Q: The target is the nucleoid-associated protein HG66A1_27360, from Planctomycetota.

Target sequence: MFKGLGNLAGMMKQFSEMQGRMQEMQDKLAKLKFEGAAGGGMVTVEANGQQKILGVTIDPTLMESGDKEMLEDLVTAATNAALDKAREGAAEEMAQITGGLNIPGLDEALSKFNPNS

Starting minibinder sequence: SPLRRALRRVQAFRRRVARDAAEVEASGDDSPAAREAIREYREMLTLLERFERLFRQWIAIFEPS

Predicted structure:
């Protein structure tokens, strides 16, 4: 029976609006910036809320040391710290705007079609 | 995880819509009402694919392992 979905046009409107809000949130996360550091600040890394590395800054003293292995270790540590902070900050931003990761209207729109209930 | 649960629900709904569309197509019903129903099903499928893509992007951000 091709009438099984009911108010399909209304559901498509709600989904389209929710998709738009999710895309806007994704764009906002791209603009959030976070910093990780290692070696007492000799290496700092900046990341955004979408887990993209924006830049790496290395203290000239570390470069002058010639210690390649220490440089590599500190870059790795600062990068992971920046990405961890970015994930935590993005989650906090989401919680302030959406009451967590709850997408308004999604549960209502899907309530008519629960294949596991 | 709430995001993975939401993704599974959207995928289940998309499969139901696809199955309903396939049943109309297989029925041989070519009435204007049947053709309109199939068009609406396809539009919903397109929108649901966009939701799945966004949920996967958010899962990658918040649940990277």
């Amino acid at each position: 029976m091709f009438k099984g979905l009911g108010n399909l046009a209304g559901m498509m409107k709600q989904f389209s609006e929710m998709q738009g809000r999710m895309q806007e949130m994704q764009d906002k996360l791209a603009k959030l910036k976070f910093e990780g550091a290692a070696g007492g600040g000799m290496v700092t890394v900046e990341a955004n809320g979408q887990q993209k590395i924006l830049g790496v800054t290395i203290d000239p003293t570390l470069m002058e040391s010639g210690d390649k292995e220490m440089l590599e270790d500190l870059v790795t540590a600062a990068t992971n710290a920046a990405l961890d902070k970015a994930r935590e900050g993005a989650a906090e931003e989401m919680a302030q705007i959406t009451g967590g990761l709850n997408i308004p209207g999604l549960d209502e729109a899907l309530s008519k079609f629960n294949p596991n209930s | 995880s709430p995001l993975r649960r939401a993704l599974r629900r959207v995928q289940a709904f998309r499969r139901r819509v696809a199955r309903d569309a396939a049943e109309v197509e297989a029925s041989g019903d070519d009435s204007p009402a049947a053709r309109e129903a199939i068009r609406e099903y396809r539009e919903m499928l397109t929108l649901l694919e966009r939701f799945e893509r966004l949920f996967r992007q958010w899962i990658a951000i918040f649940e990277p392992s």

A: All structures here are computed, so every effect on binding is a prediction rather than a measurement.

Q: How does V10Y/R16F/L48Y alter the way the binder recognises the target?

A: Predicted recognition worsens, so the starting design remains the running best. Beforehand, binder V10 grazes target L106 and L110, binder R16 rests on target F113, and binder L48 meets target F15. With aromatic rings at all three positions, the binder cannot be placed reliably. Crowding is plausible, but no single mutation can be blamed.

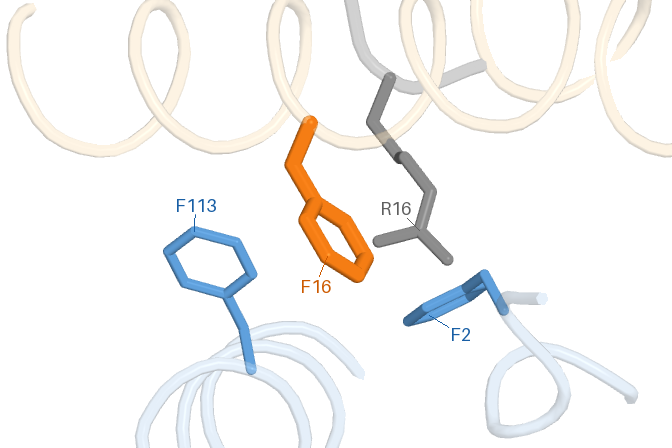
R16F beside target F2 and F113, with the old side chain gray, the new one orange and target residues blue. In every panel, a dashed line is a polar contact in that particular model; the description keeps to bonds found in a majority of the models.

Q: Does L54P/F62Q reduce the binder's affinity for the target?

A: No, predicted affinity seems steady, and neither mutation is kept. In the binder's second helix, position 54 trades target Q19 for Q26 while holding M22. Binder F62 covers target A90, A91, M94 and L101, whereas glutamine reaches only M94. Proline usually strains a helix too, so the contacts do not explain this tolerance.

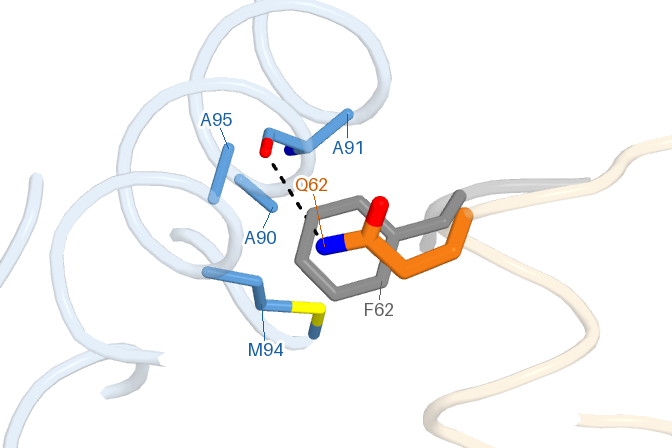
F62Q near target A90, A91, M94 and A95, with the old binder laid onto the new pose.

Q: Following L54Y, how does the binder compare with the running best?

A: It is predicted to bind better and becomes the running best. Binder L54 lies against target Q19 and M22. Tyrosine spreads over target M22, Q23 and Q26 and hydrogen-bonds to Q19 and Q23. A ring with a polar tip probably suits this patch, where glutamines surround a methionine.

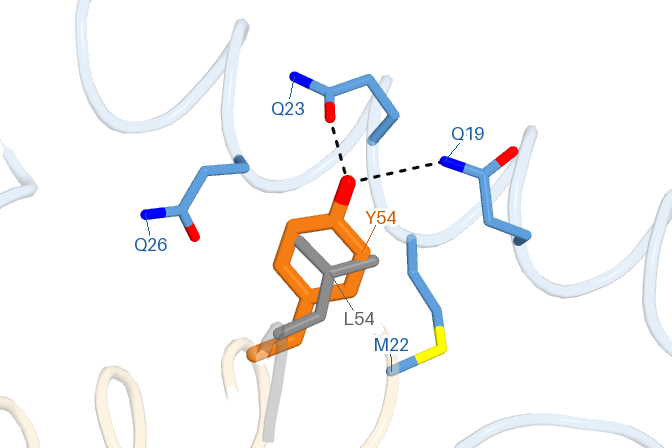
L54Y with target Q19, M22, Q23 and Q26.

Q: Does the M44G/Q57N variant enhance binding?

A: No, it sharply reduces predicted binding and is dropped. Binder M44 nestles among target L8, M11, M12 and F15, and binder Q57 hydrogen-bonds to target Q26. The variant has no dependable bound arrangement. Glycine likely empties a hydrophobic pocket and loosens the second helix, though the shorter asparagine may also contribute.

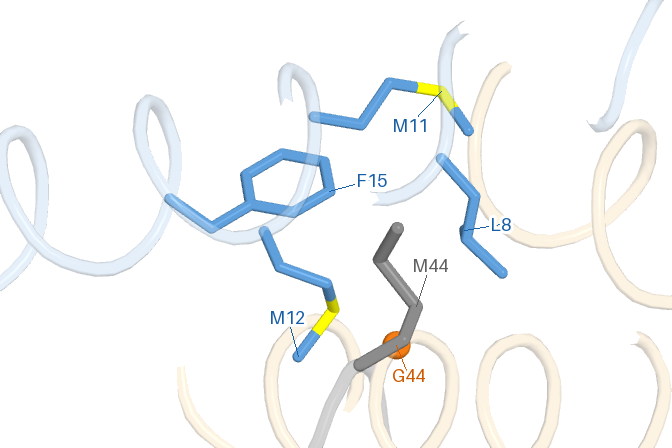
M44G with target L8, M11, M12 and F15.

Q: Is P2E/L48M expected to increase affinity?

A: Yes, an increase is expected, and both mutations carry forward. At the start of the first helix, binder P2 has no stable partner, while glutamate leans on target I103. Binder position 48 touches target F15 with either side chain, and binder F13 loses that contact. Either mutation could account for the gain.

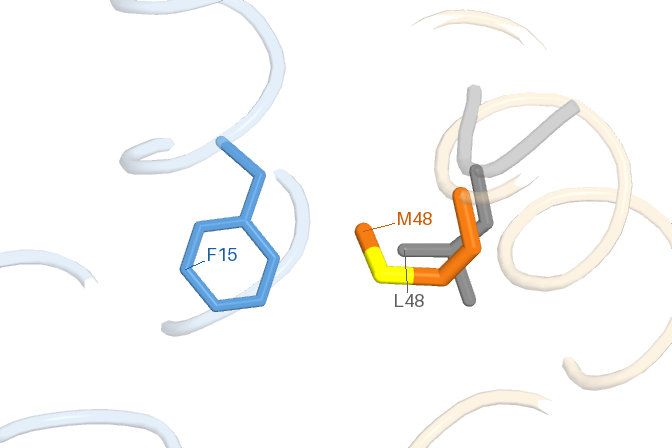
L48M beside target F15.

Q: Is the F55L variant a weaker or stronger partner for the target?

A: Much weaker, the prediction suggests, so F55 stays. Its ring, on the binder's second helix, bridges target M22, I103 and L106, while leucine reaches only M22. Binder E2 and M48 also lose contacts, and binder Y54 loses its hydrogen bond to target Q19. In this design, the ring appears to brace the wider interface.

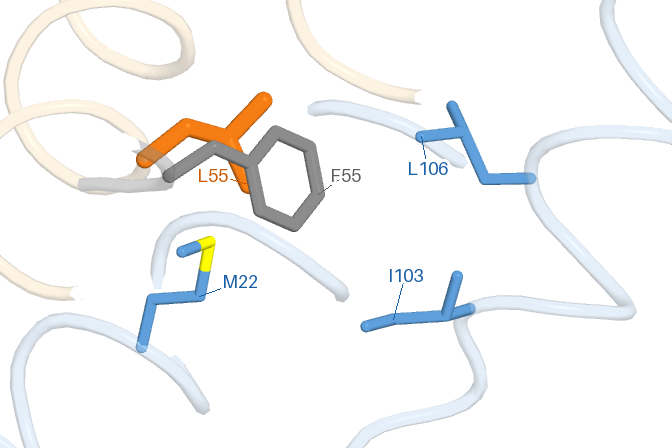
F55L with target M22, I103 and L106.

Q: How does D20L/F55L alter recognition of the target?

A: Modelled recognition worsens greatly, and the pair is discarded. In the first helix, binder D20 only skims target G4 and L5, and leucine settles against L5. Binder position 55 again loses target I103 and L106, and the added hydrophobic contact evidently does not compensate.

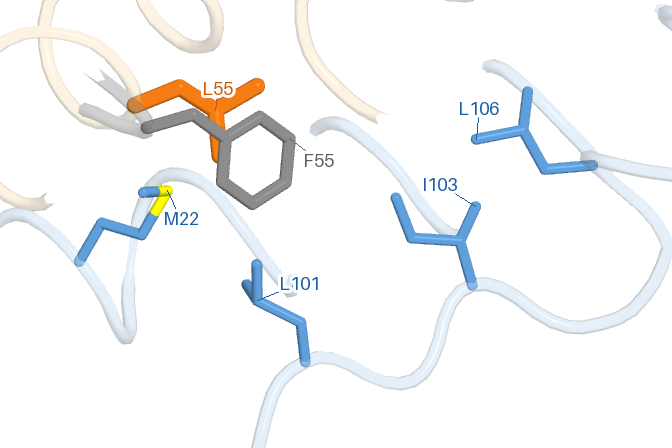
F55L with target M22, L101, I103 and L106.

Q: Does E40D/F62V reduce the binder's affinity?

A: Yes, computed affinity seems to decrease, so the running best stands. Binder E40 grazes target L8, while aspartate meets L8 and M12. Valine keeps the contacts of binder F62 with target A90, A91 and M94. The cost may lie elsewhere, as binder E2, R9 and L47 lose target I103, D107 and Q19, respectively.

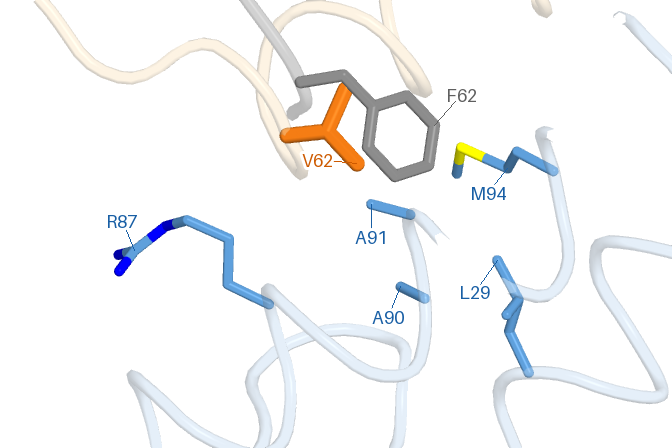
F62V with target L29, R87, A90, A91 and M94.

Q: Following D20L/E40D/L47I, how does binding compare with the running best?

A: It is predicted to be comparable, and nothing is kept. Binder L20 firms up faint contacts with target G4 and L5, as binder D40 does with target L8. Binder L47 spans target M12, F15, S16 and Q19, but isoleucine retains only F15. Gains and losses may cancel.

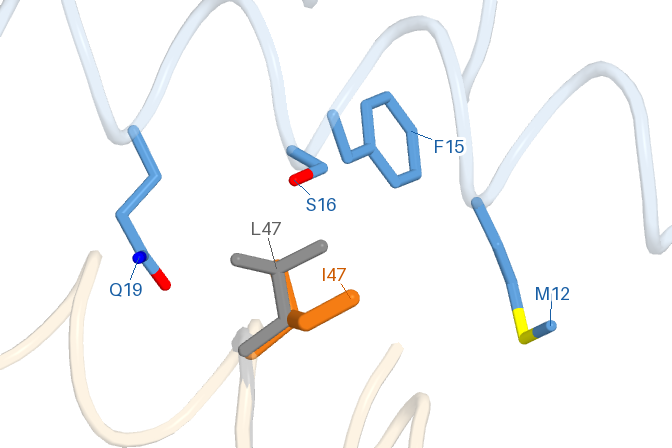
L47I with target M12, F15, S16 and Q19.

Q: Does the R16L/F62V variant enhance binding?

A: No, predicted binding is essentially unaltered, and the running best stays. Binder position 16 moves from target L5 to F113, and binder V62 preserves the contacts with target A90, A91 and M94. Binder F13 gains partners while E2, R9 and Y41 lose some, possibly an even trade.

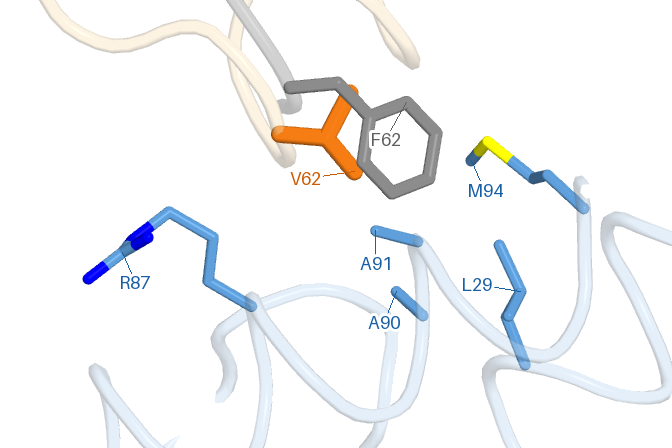
F62V amid target L29, R87, A90, A91 and M94.

Q: Is A21L/F51I expected to increase affinity?

A: Yes, an increase is expected, and this becomes the running best. Binder position 21, in the first helix, has no lasting target contact before or after. In the second helix, binder I51 keeps target F15, M18, Q19 and M22 but gives up L106. Binder F13 regains target F15, hinting at a resettled interface, though the contacts do not clearly explain the gain.

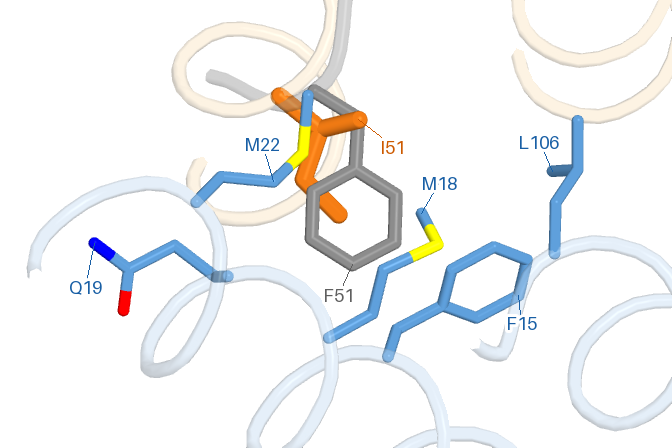
F51I with target F15, M18, Q19, M22 and L106.

Q: Is the E40D/F55L/F62V variant a weaker or stronger partner?

A: Apparently neither, by prediction, so it is set aside. Binder D40 adds target M12 to L8, binder L55 keeps target M22 but loses I103, and binder V62 loses target A90. F55L is tolerated here, perhaps because binder F55 no longer reaches target L106 in the running best and has less to lose. The accompanying mutations could also compensate.

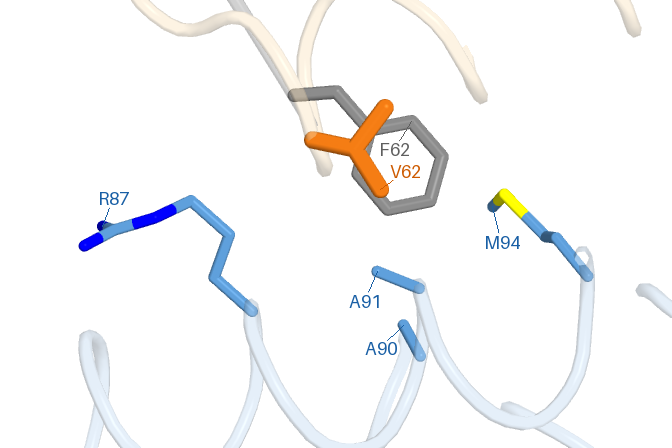
F62V with target R87, A90, A91 and M94.

Q: How does E2F/F62D alter recognition of the target?

A: Predicted recognition worsens, and neither mutation is kept. Binder position 2 switches from target L101 to I103. Binder F62 sits on target A90, A91 and M94, whereas aspartate hardly reaches the last two. A short, charged group likely suits this nonpolar patch poorly, although its effect is not separated from E2F.

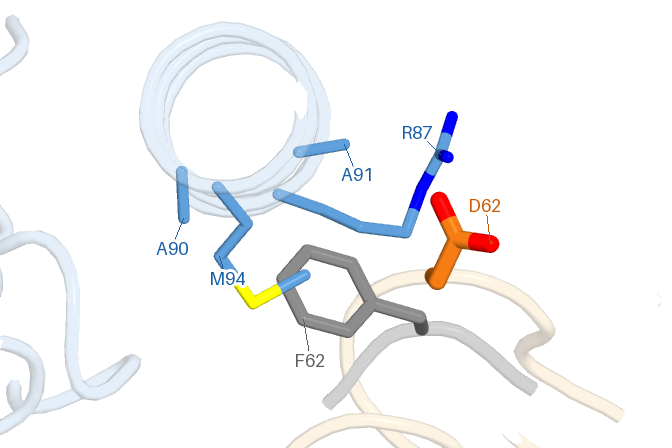
F62D with target R87, A90, A91 and M94.

Q: Following F62V alone, how does the binder compare with the running best?

A: It is predicted to bind comparably, so the running best is unchanged. Near the end of the second helix, valine touches target A90, A91 and M94 just as phenylalanine does. A small hydrophobic side chain seems sufficient there.

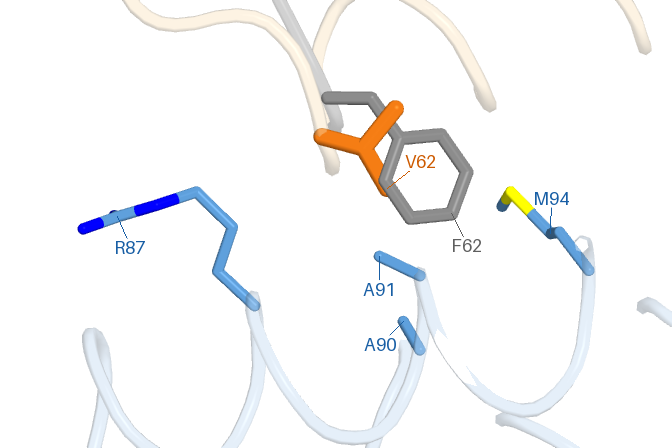
F62V facing target R87, A90, A91 and M94.

Q: Does the E43K/L47Q/I51Y variant enhance binding?

A: No, it reduces modelled binding and is dropped. Binder K43 loses a faint contact with target M12, binder Q47 keeps target F15 but loses S16 and Q19, and binder Y51 loses target F15. The binder shifts, and its Y54 no longer hydrogen-bonds to target Q23. Added polarity and bulk along the second helix may together unseat it.

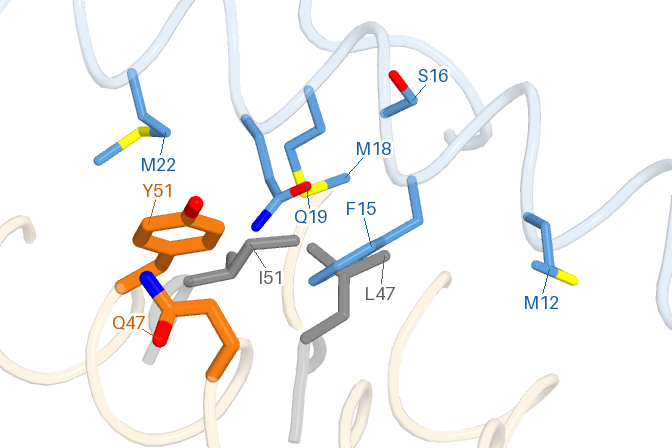
I51Y and L47Q with target M12, F15, S16, M18, Q19 and M22.

Q: Is F55H/I61M expected to increase affinity?

A: No, a decrease is expected, so the running best holds. Binder H55 keeps target M22 but loses I103. Binder M61 stays beside target Q50, while a backbone hydrogen bond moves from target R87 to Q51. Histidine may be too polar for its hydrophobic neighbours, but either mutation could be responsible.

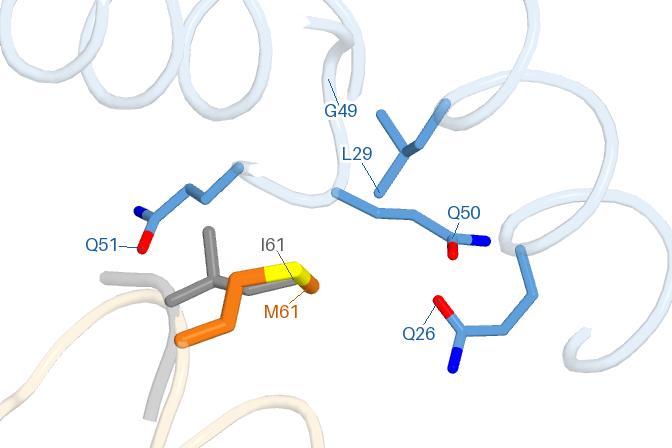
I61M with target Q26, L29, G49, Q50 and Q51.

Q: Is the A12K variant a weaker or stronger partner?

A: Neither, the prediction suggests, and alanine stays. Binder A12, in the first helix, touches target P115, while lysine merely brushes target F113. This contact with the target's tail seems to matter little.

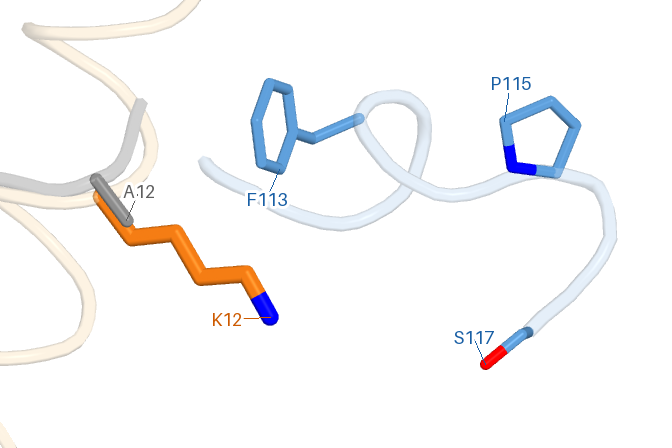
A12K with target F113, P115 and S117.

Q: How does E40Q/I51Y/Y54I alter recognition of the target?

A: Computed recognition worsens, and none of these is kept. Binder position 40 still meets target L8. Binder Y51 retains its neighbours and adds hydrogen bonds to the target backbone at F15 and Q19. Binder I54, however, loses target Q19, Q26 and the hydrogen bond to Q23. That loss may outweigh the new bonds, or tyrosine may fit poorly at 51.

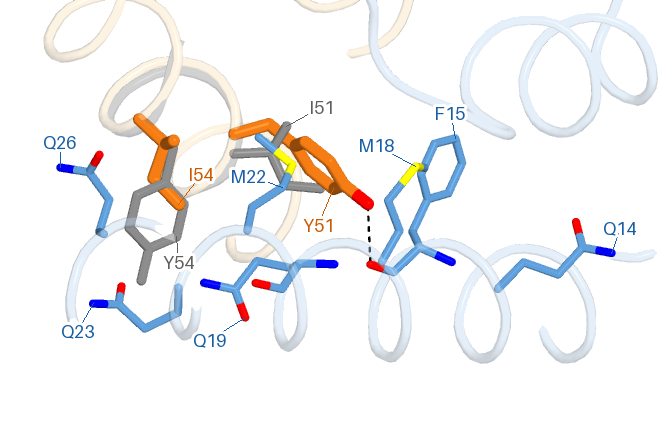
I51Y and Y54I with target Q14, F15, M18, Q19, M22, Q23 and Q26.

Q: Does R16L/M48L/F62V reduce the binder's affinity?

A: No, predicted affinity seems to increase, and all three carry forward. Binder R16 only skims the target's tail, whereas leucine rests against target F113. Binder L48 keeps target F15, and binder V62 keeps target A90, A91 and M94. Binder R9 and W58 gain target L106 and I97, respectively. R16L/F62V is neutral in an earlier design, so the benefit may depend on M48L or on A21L/F51I being present.

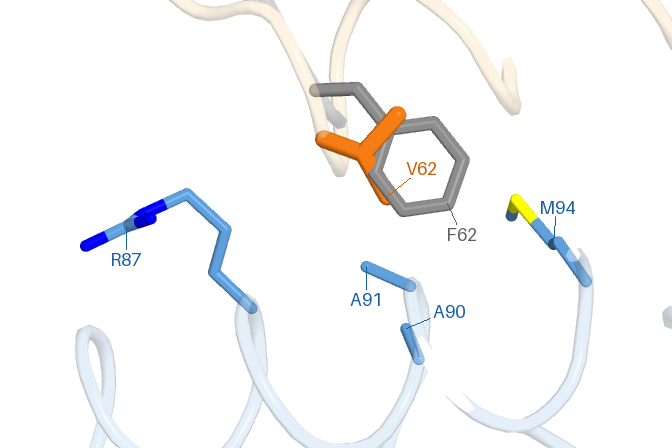
F62V beside target R87, A90, A91 and M94.

Q: Which design is best overall?

A: This last one, which is predicted to bind far better than the start, with a confidently modelled interface. It carries P2E/R16L/A21L/F51I/L54Y/F62V, and position 48 is back to leucine.

Final sequence: SELRRALRRVQAFRRLVARDLAEVEASGDDSPAAREAIREYREMLTLLERIERYFRQWIAIVEPS

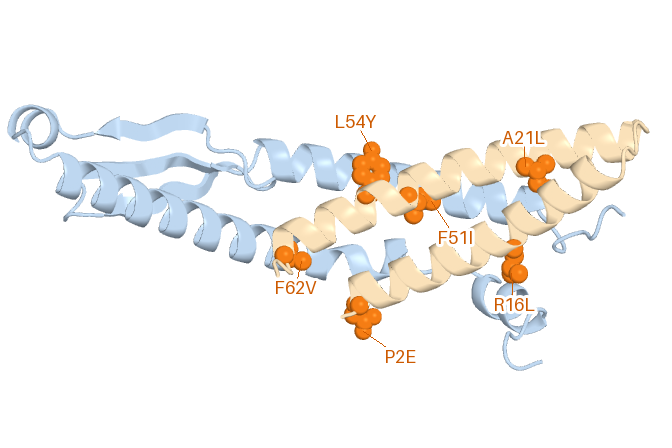
The whole final complex, with the target pale blue, the binder pale orange and side chains that differ from the start as orange spheres.

Q: What does this target want from a binder?

A: The predictions favor a hydrophobic stripe along the binder's second helix, where M44, L47, L48, I51, F55 and W58 follow the target's methionine-rich helix from M11 to M25. Binder F13 joins them around target F15, while binder R9 forms a salt bridge with target D107 and binder L16 meets target F113.

Beside that stripe, they favor hydrogen-bonding groups: binder Y54 pairs with target Q23, and binder Q57 and W58 with target Q26. Tyrosine at 54 is the only gain traced to a single mutation. Binder position 48 accepts leucine or methionine, and 62 does about as well with valine as with phenylalanine.

Phenylalanine is the safest choice at binder position 55, where leucine is very costly in two designs and tolerated in another. The predictions also lean against glycine at 44, tyrosine at 51, histidine at 55, aspartate at 62 and aromatic rings at 10, 16 and 48 together, though each of those warnings comes from combined mutations.